Mutating a minibinder against a PKD domain-containing protein

The target is a PKD domain-containing protein from Methanofollis tationis, or possibly one domain of it.

Target sequence: MYKKEAALSEIRRYAQDIPTAHFTANTTTGPAPLTVQFTDTGTIENAAAWRWDFGNGFLSKVRNPLFTYHGAGAYNVSLTVTDAENRTWKTVQENYITVT

Starting minibinder: DKKGSMSITQEGNDKNGKEITIKYVMNADGTVEVIIVDSNGKLIRKKFDFSKEEREMLIEIYEEQLKKAEKESDDEKEIVQLKILIKVLKQL

Structure prediction before any mutation:
Amino acid sequence: MYKKEAALSEIRRYAQDIPTAHFTANTTTGPAPLTVQFTDTGTIENAAAWRWDFGNGFLSKVRNPLFTYHGAGAYNVSLTVTDAENRTWKTVQENYITVT
Amino acid sequence: DKKGSMSITQEGNDKNGKEITIKYVMNADGTVEVIIVDSNGKLIRKKFDFSKEEREMLIEIYEEQLKKAEKESDDEKEIVQLKILIKVLKQL
Repeated sequence: MYKKEAALSEIRRYAQDIPTAHFTANTTTGPAPLTVQFTDTGTIENAAAWRWDFGNGFLSKVRNPLFTYHGAGAYNVSLTVTDAENRTWKTVQENYITVT
Repeated sequence: DKKGSMSITQEGNDKNGKEITIKYVMNADGTVEVIIVDSNGKLIRKKFDFSKEEREMLIEIYEEQLKKAEKESDDEKEIVQLKILIKVLKQL
């Protein structure tokens, strides 16, 4: 157990030196139509632009979008954040939304 | 109830502006794989086969660290990374 914890902590320390795009949702599973509030929870200093891909062909530039899925399926969701220096950070959560 | 694998992939830049990728794969068999492509393009891969008891213990440890960091630390990156690891462990 201590070896596994030490190895995972090494990964954590490596990752925490990196600004991170991240997001959460108020719900990730439900019957269609499923309305989801996505929230930017990342750590990008001087974030200037947001681009969401909801996994079904629709996109948004709203920082914390409210989006409704009408089709059943599992969807990958991504957030790309662009800072004031025009650098990008992207987080993809695979199969994040399941609509039944 | 479908038990497919899930993943979180983070693409970004290290402190020197060089590209880096970190991927967490939460497999249906209860294993977690962490894959890093570092700033030199080197692939680092670690696979963890946590028992239920080990996951519960690690979650408790990391939640205590998170509580302390939220109370005492200005380091938002530490807080987010703790939350990611806790979510990864709880996914299983």

All structures are computer models, and the binding effects are predicted from them rather than measured.

Trial 1 introduces I8V, I20V and F48W into the starting design, and computed binding goes down. V8 still touches target Q93, but V20 keeps only I18 of the target's Y14 and I18. W48 adds target K4 to the A7, L8 and I11 that F48 covers. The shorter valines or the bulkier ring may fit less well, and the starting design remains the current lead.

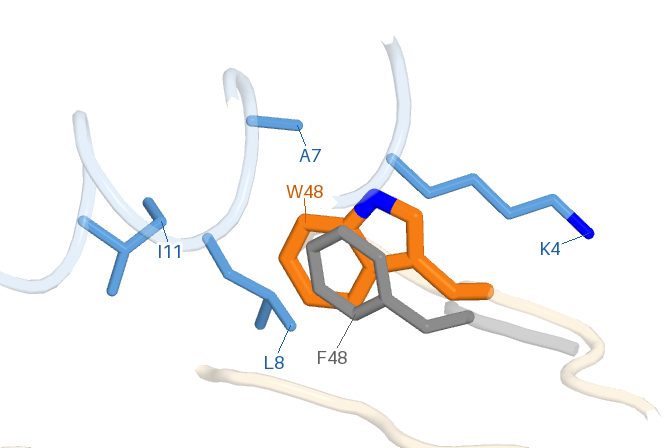
F48W beside target K4, A7, L8 and I11, with the old side chain gray, the new one orange and target residues blue. The close-ups each come from a single predicted structure, whose polar contacts are dashed; the description keeps to bonds found in a majority of the models.

Trial 2 combines S7D, V34R and Y62F, which are predicted to impair binding severely. No reliable complex emerges, so they are dropped. In the lead, S7 hydrogen-bonds to target E94, while V34 and Y62 rest on target I11 and L8. Placing an acid beside E94, or a charge against I11, could explain the loss.

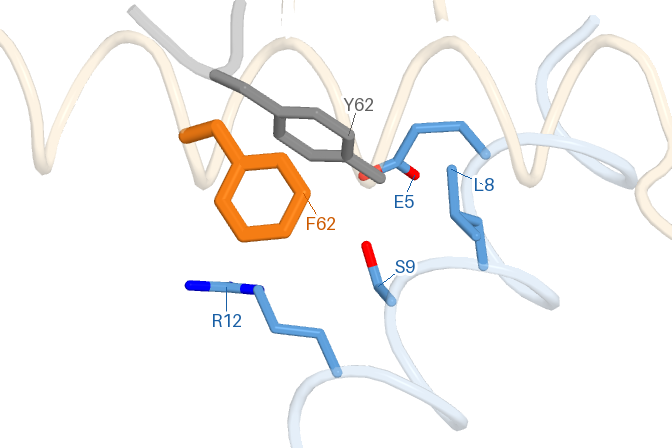
Y62F laid onto the earlier pose, near target E5, L8, S9 and R12.

In trial 3, S7P, D49N and L58N are expected to hurt greatly and are discarded, with the binder's placement left uncertain. Proline lacks the amide hydrogen that strand 1 probably needs to pair with target E94. N58 also replaces a helix 1 leucine lying against target M1 and E5. D49 bonds to target K4 through its backbone, making that mutation a less likely cause.

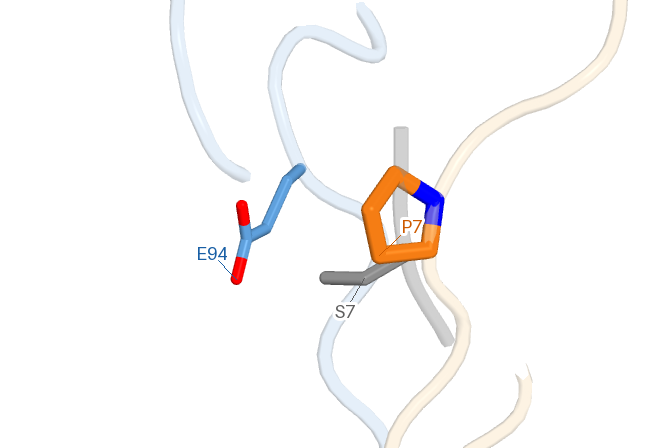
S7P beside target E94.

Trial 4 makes E11S, K15E and K77V, and the variant is expected to be a weaker binder. S11 preserves the backbone bond to target K90, and loop position 15 has no steady contact before or after. On helix 2, V77 trades target P19 and T43 for Q16. These contacts single out no cause, and the lead is unchanged.

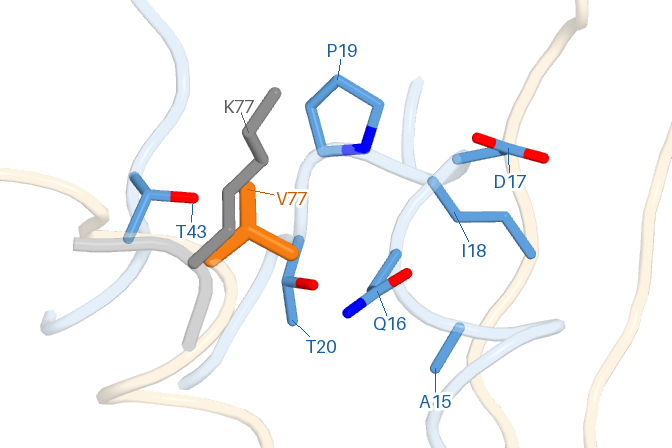
K77V beside target residues A15 to T20 and T43.

With E11S, N13L and K77E in trial 5, computed binding goes up, and the variant becomes the current lead. N13 had bonded to the backbone of target T88 and touched W89; L13 lies against target R87 and bonds to W89 through its own backbone. S11 still pairs with target K90, and E77 keeps target P19. Binder Y24 gains target I11, while binder D38 and I44 gain target Y14. Since E11S appears in trial 4 too, the other mutations may matter more, though neither is isolated.

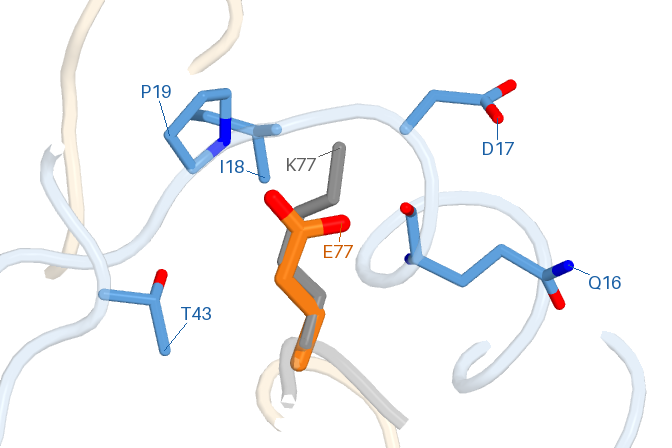
K77E beside target Q16, D17, I18, P19 and T43.

Trial 6 tests E77F alone, which is predicted to be neutral and is not kept. The ring extends beyond target P19 to Q16, D17, I18 and T43, but binder contacts with target I11 and Y14 are rearranged, and some are lost. Wider coverage of this loop apparently offers no net advantage.

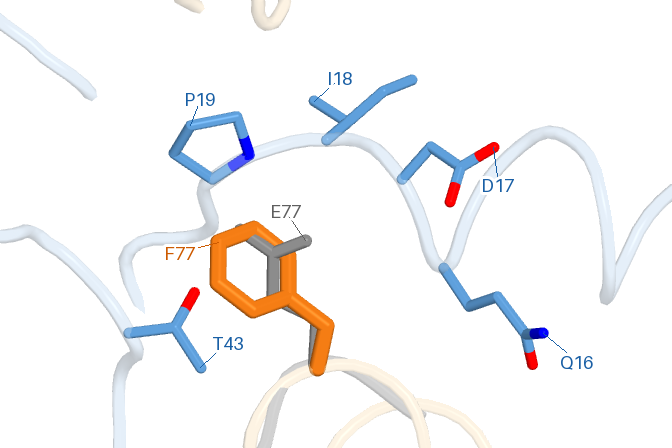
E77F beside target Q16, D17, I18, P19 and T43.

Trial 7 brings I22M, F48S and M57G, a set predicted to be strongly deleterious. It yields no trustworthy pose and is rejected. In the lead, I22 touches target Y14 and A15, F48 covers target K4, A7, L8 and I11, and M57 meets target M1. Serine and glycine would remove much of this nonpolar packing, and glycine may also loosen helix 1.

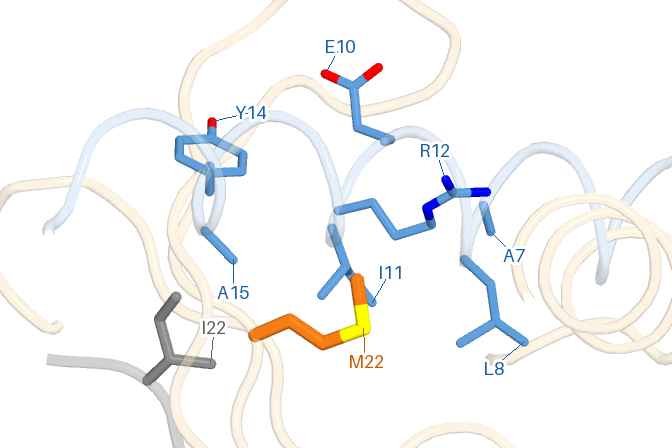
I22M laid onto the earlier pose, near target A7, L8, I11, Y14 and A15.

In trial 8, L85R alone sends computed binding sharply down, so leucine stays. L85 on helix 2 lies against target R12, presumably along its hydrocarbon stem. The variant cannot be placed with confidence, perhaps because it exchanges a nonpolar contact for a positive charge facing another.

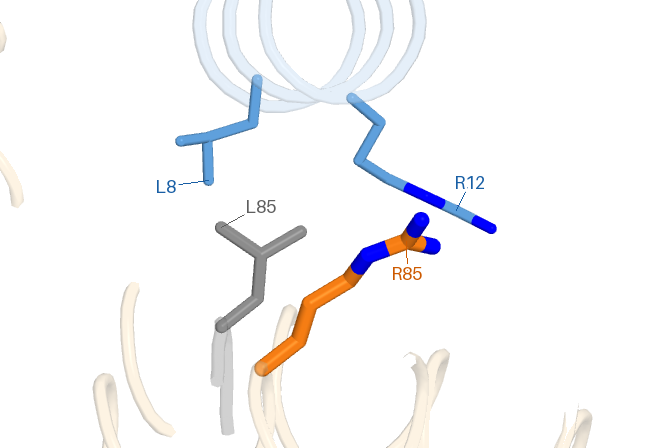
L85R laid onto the earlier pose, near target L8 and R12.

Trial 9 pairs I20V with F48E and is expected to give a much weaker binder. No dependable pose is found, and the lead stands. V20 shortens a side chain touching target I18, while E48 would put a charge against target A7, L8 and I11. Burying that charge is a plausible cause, although I20V is never tested separately.

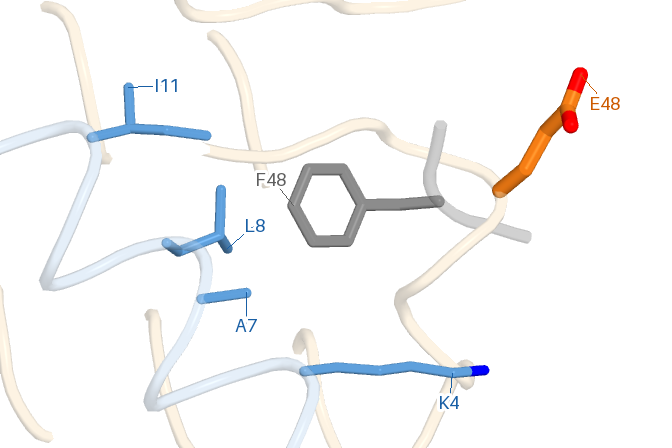
F48E laid onto the earlier pose, near target K4, A7, L8 and I11.

Trial 10 changes strand 1 with T9L, Q10L and G12Q, which are predicted to impair binding greatly and are abandoned. L9 keeps the backbone bond to target V92 and adds packing there, and L10 still touches target T91. Q12 reaches target P19 and W89, where glycine made little contact. However, binder L13 loses target R87 and its bond to W89, suggesting that added bulk displaces the end of the strand.

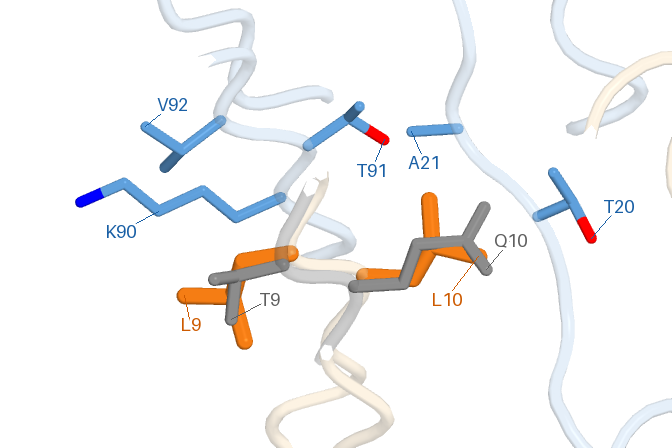
Q10L and T9L beside target T20, A21, K90, T91 and V92.

In trial 11, Q10N and Q81L are predicted to improve binding, and both enter the current lead. Q10 had only rested on target T91, whereas the shorter N10 hydrogen-bonds to it and touches target T20. L81 gives up glutamine's bond to T20 but extends its packing from target A15 to R12 and Q16. A polar group at the threonines and a nonpolar one on the helix may be a better arrangement, though their contributions cannot be separated.

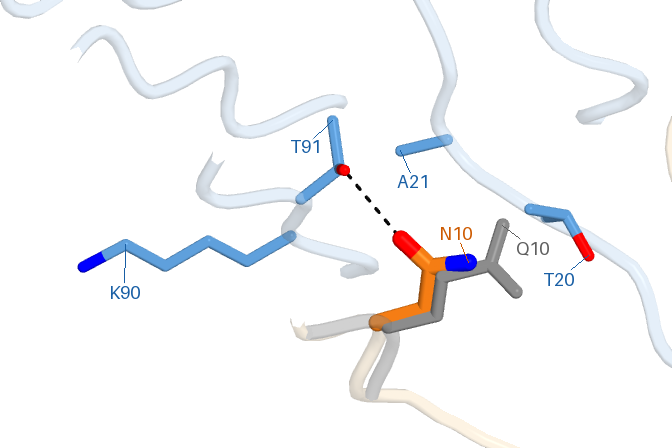
Q10N beside target T20, A21, K90 and T91.

Trial 12 applies F50K, E54G and E77L, and computed binding drops steeply. With no credible pose, the variant is set aside. F50 and E54 both contact target K4 in the lead, so these mutations remove a ring and a salt bridge while bringing a like charge close. Position 77 tolerates phenylalanine, which makes its leucine a less obvious cause.

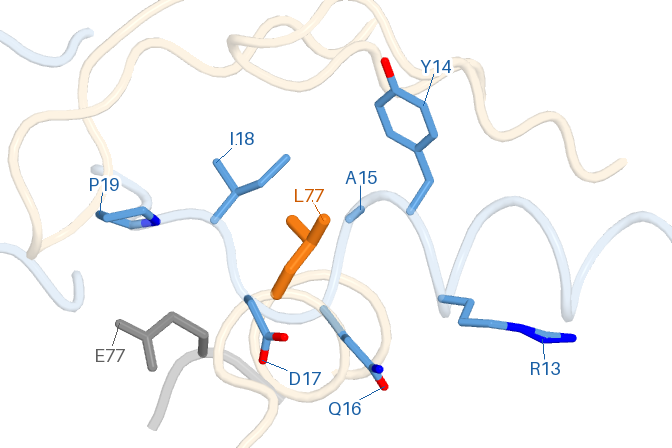
E77L laid onto the earlier pose, near target residues R13 to P19.

Trial 13 tries I22V, I44Y and L85Q, which together are expected to hurt badly. The complex is again uncertain, and none is retained. In the lead, these positions touch target A15, Y14 and R12, respectively. Tyrosine may crowd Y14, and glutamine, like arginine earlier, makes position 85 polar.

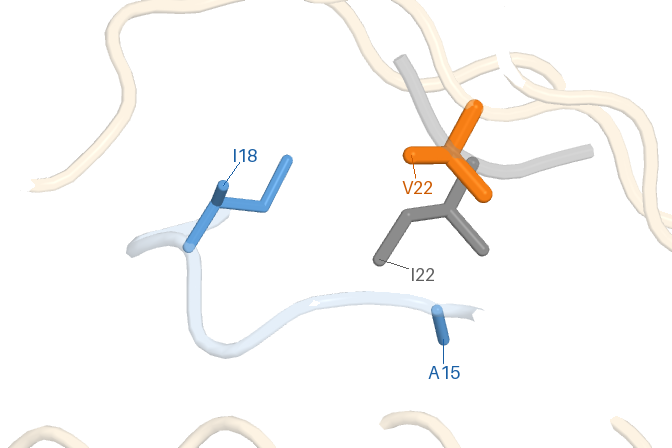
I22V beside target A15 and I18.

In trial 14, E54Q leaves computed binding essentially unchanged and is not adopted. Q54 still touches target M1 and replaces the salt bridge to target K4 with a hydrogen bond. A polar partner for K4 seems sufficient here, even without a charge.

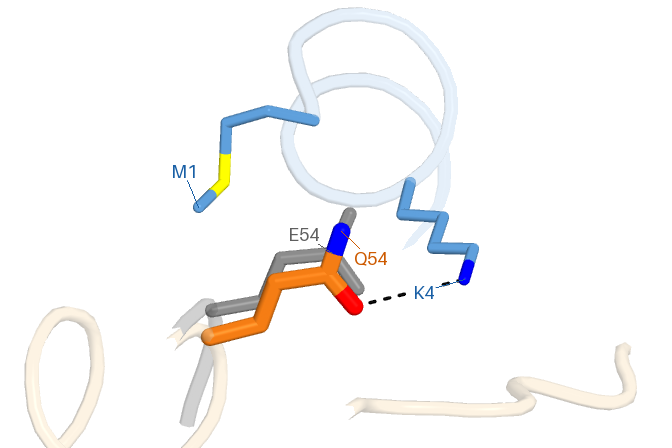
E54Q beside target M1 and K4.

The loop mutations of trial 15, K15H and D49Q, are predicted to be neutral, and the lead is kept. H15 exchanges a salt bridge with target D17 for a bond to its backbone and a contact with target P19. Q49 preserves the backbone bond to target K4, which probably depends little on the side chain.

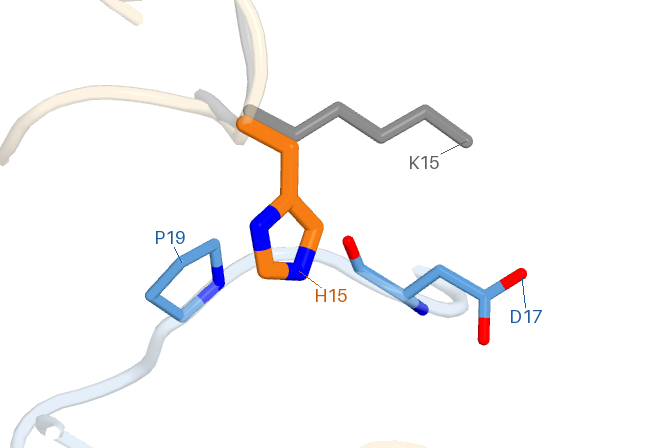
K15H beside target D17 and P19.

Trial 16 isolates I22V, which has no appreciable effect on computed binding and is not carried forward. The shorter side chain loses target A15 and only grazes target I18. That contact appears dispensable, so the loss in trial 13 more likely involves I44Y or L85Q.

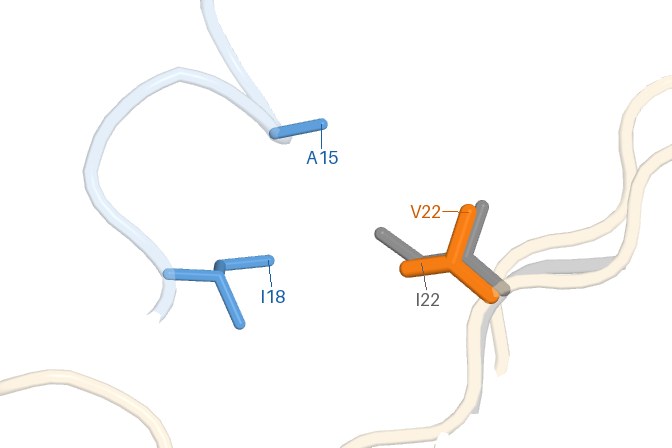
I22V beside target A15 and I18.

Trial 17 makes E76K, which is predicted to be beneficial and joins the current lead. Both side chains touch target T43, and binder M6 regains a contact with target N95. These contacts do not clearly explain the gain. Lysine may offset the negative charge of binder D75 and E77 near target D17.

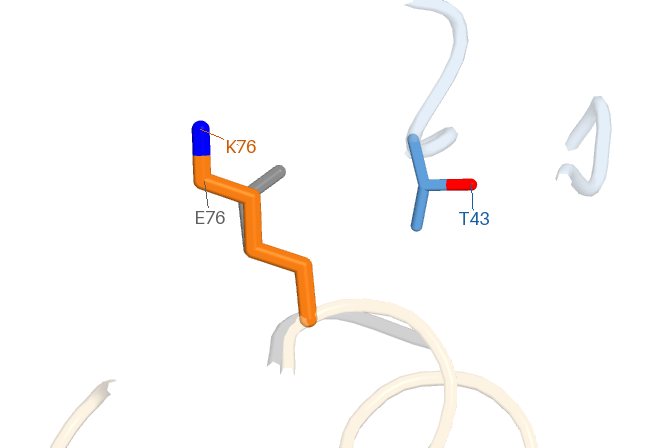
E76K beside target T43.

The best design carries Q10N, E11S, N13L, E76K, K77E and Q81L. Its interface is modelled with confidence, and it is expected to be a much stronger binder than the starting design.

Final sequence: DKKGSMSITNSGLDKNGKEITIKYVMNADGTVEVIIVDSNGKLIRKKFDFSKEEREMLIEIYEEQLKKAEKESDDKEEIVLLKILIKVLKQL

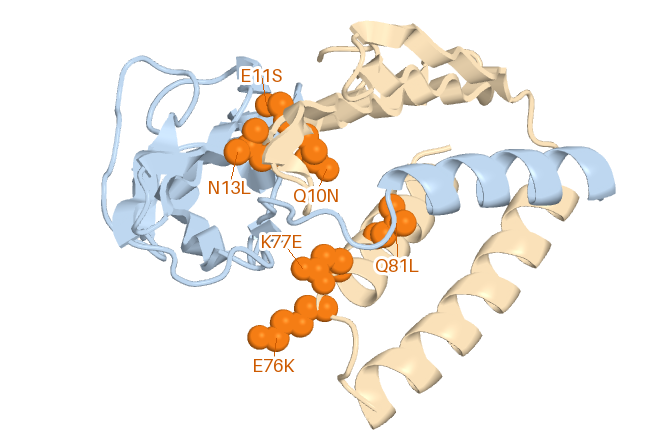
The final complex, with the target pale blue, the binder pale orange and side chains that differ from the start as orange spheres.

The predictions favor a binder that pairs a strand with the target while covering its helix. Backbone bonds from binder positions 7, 9, 11 and 13 hold target E94, V92, K90 and W89, alongside a small polar residue at 10 and leucine at 13. Nonpolar V34, F48, F50 and L58 cover the target surface from M1 to I11, while L81 and L85 lie against target R12. A polar residue at 54 suits target K4, and lysine is preferred to glutamate at 76. Positions 15, 22, 49 and 77 tolerate some substitution.

The clearest change to avoid is arginine at 85. Evidence from combined mutations also argues against proline or aspartate at 7, added bulk at 9 and 12, charge at 34 or 50, polar residues at 48 or 58, and glycine in helix 1.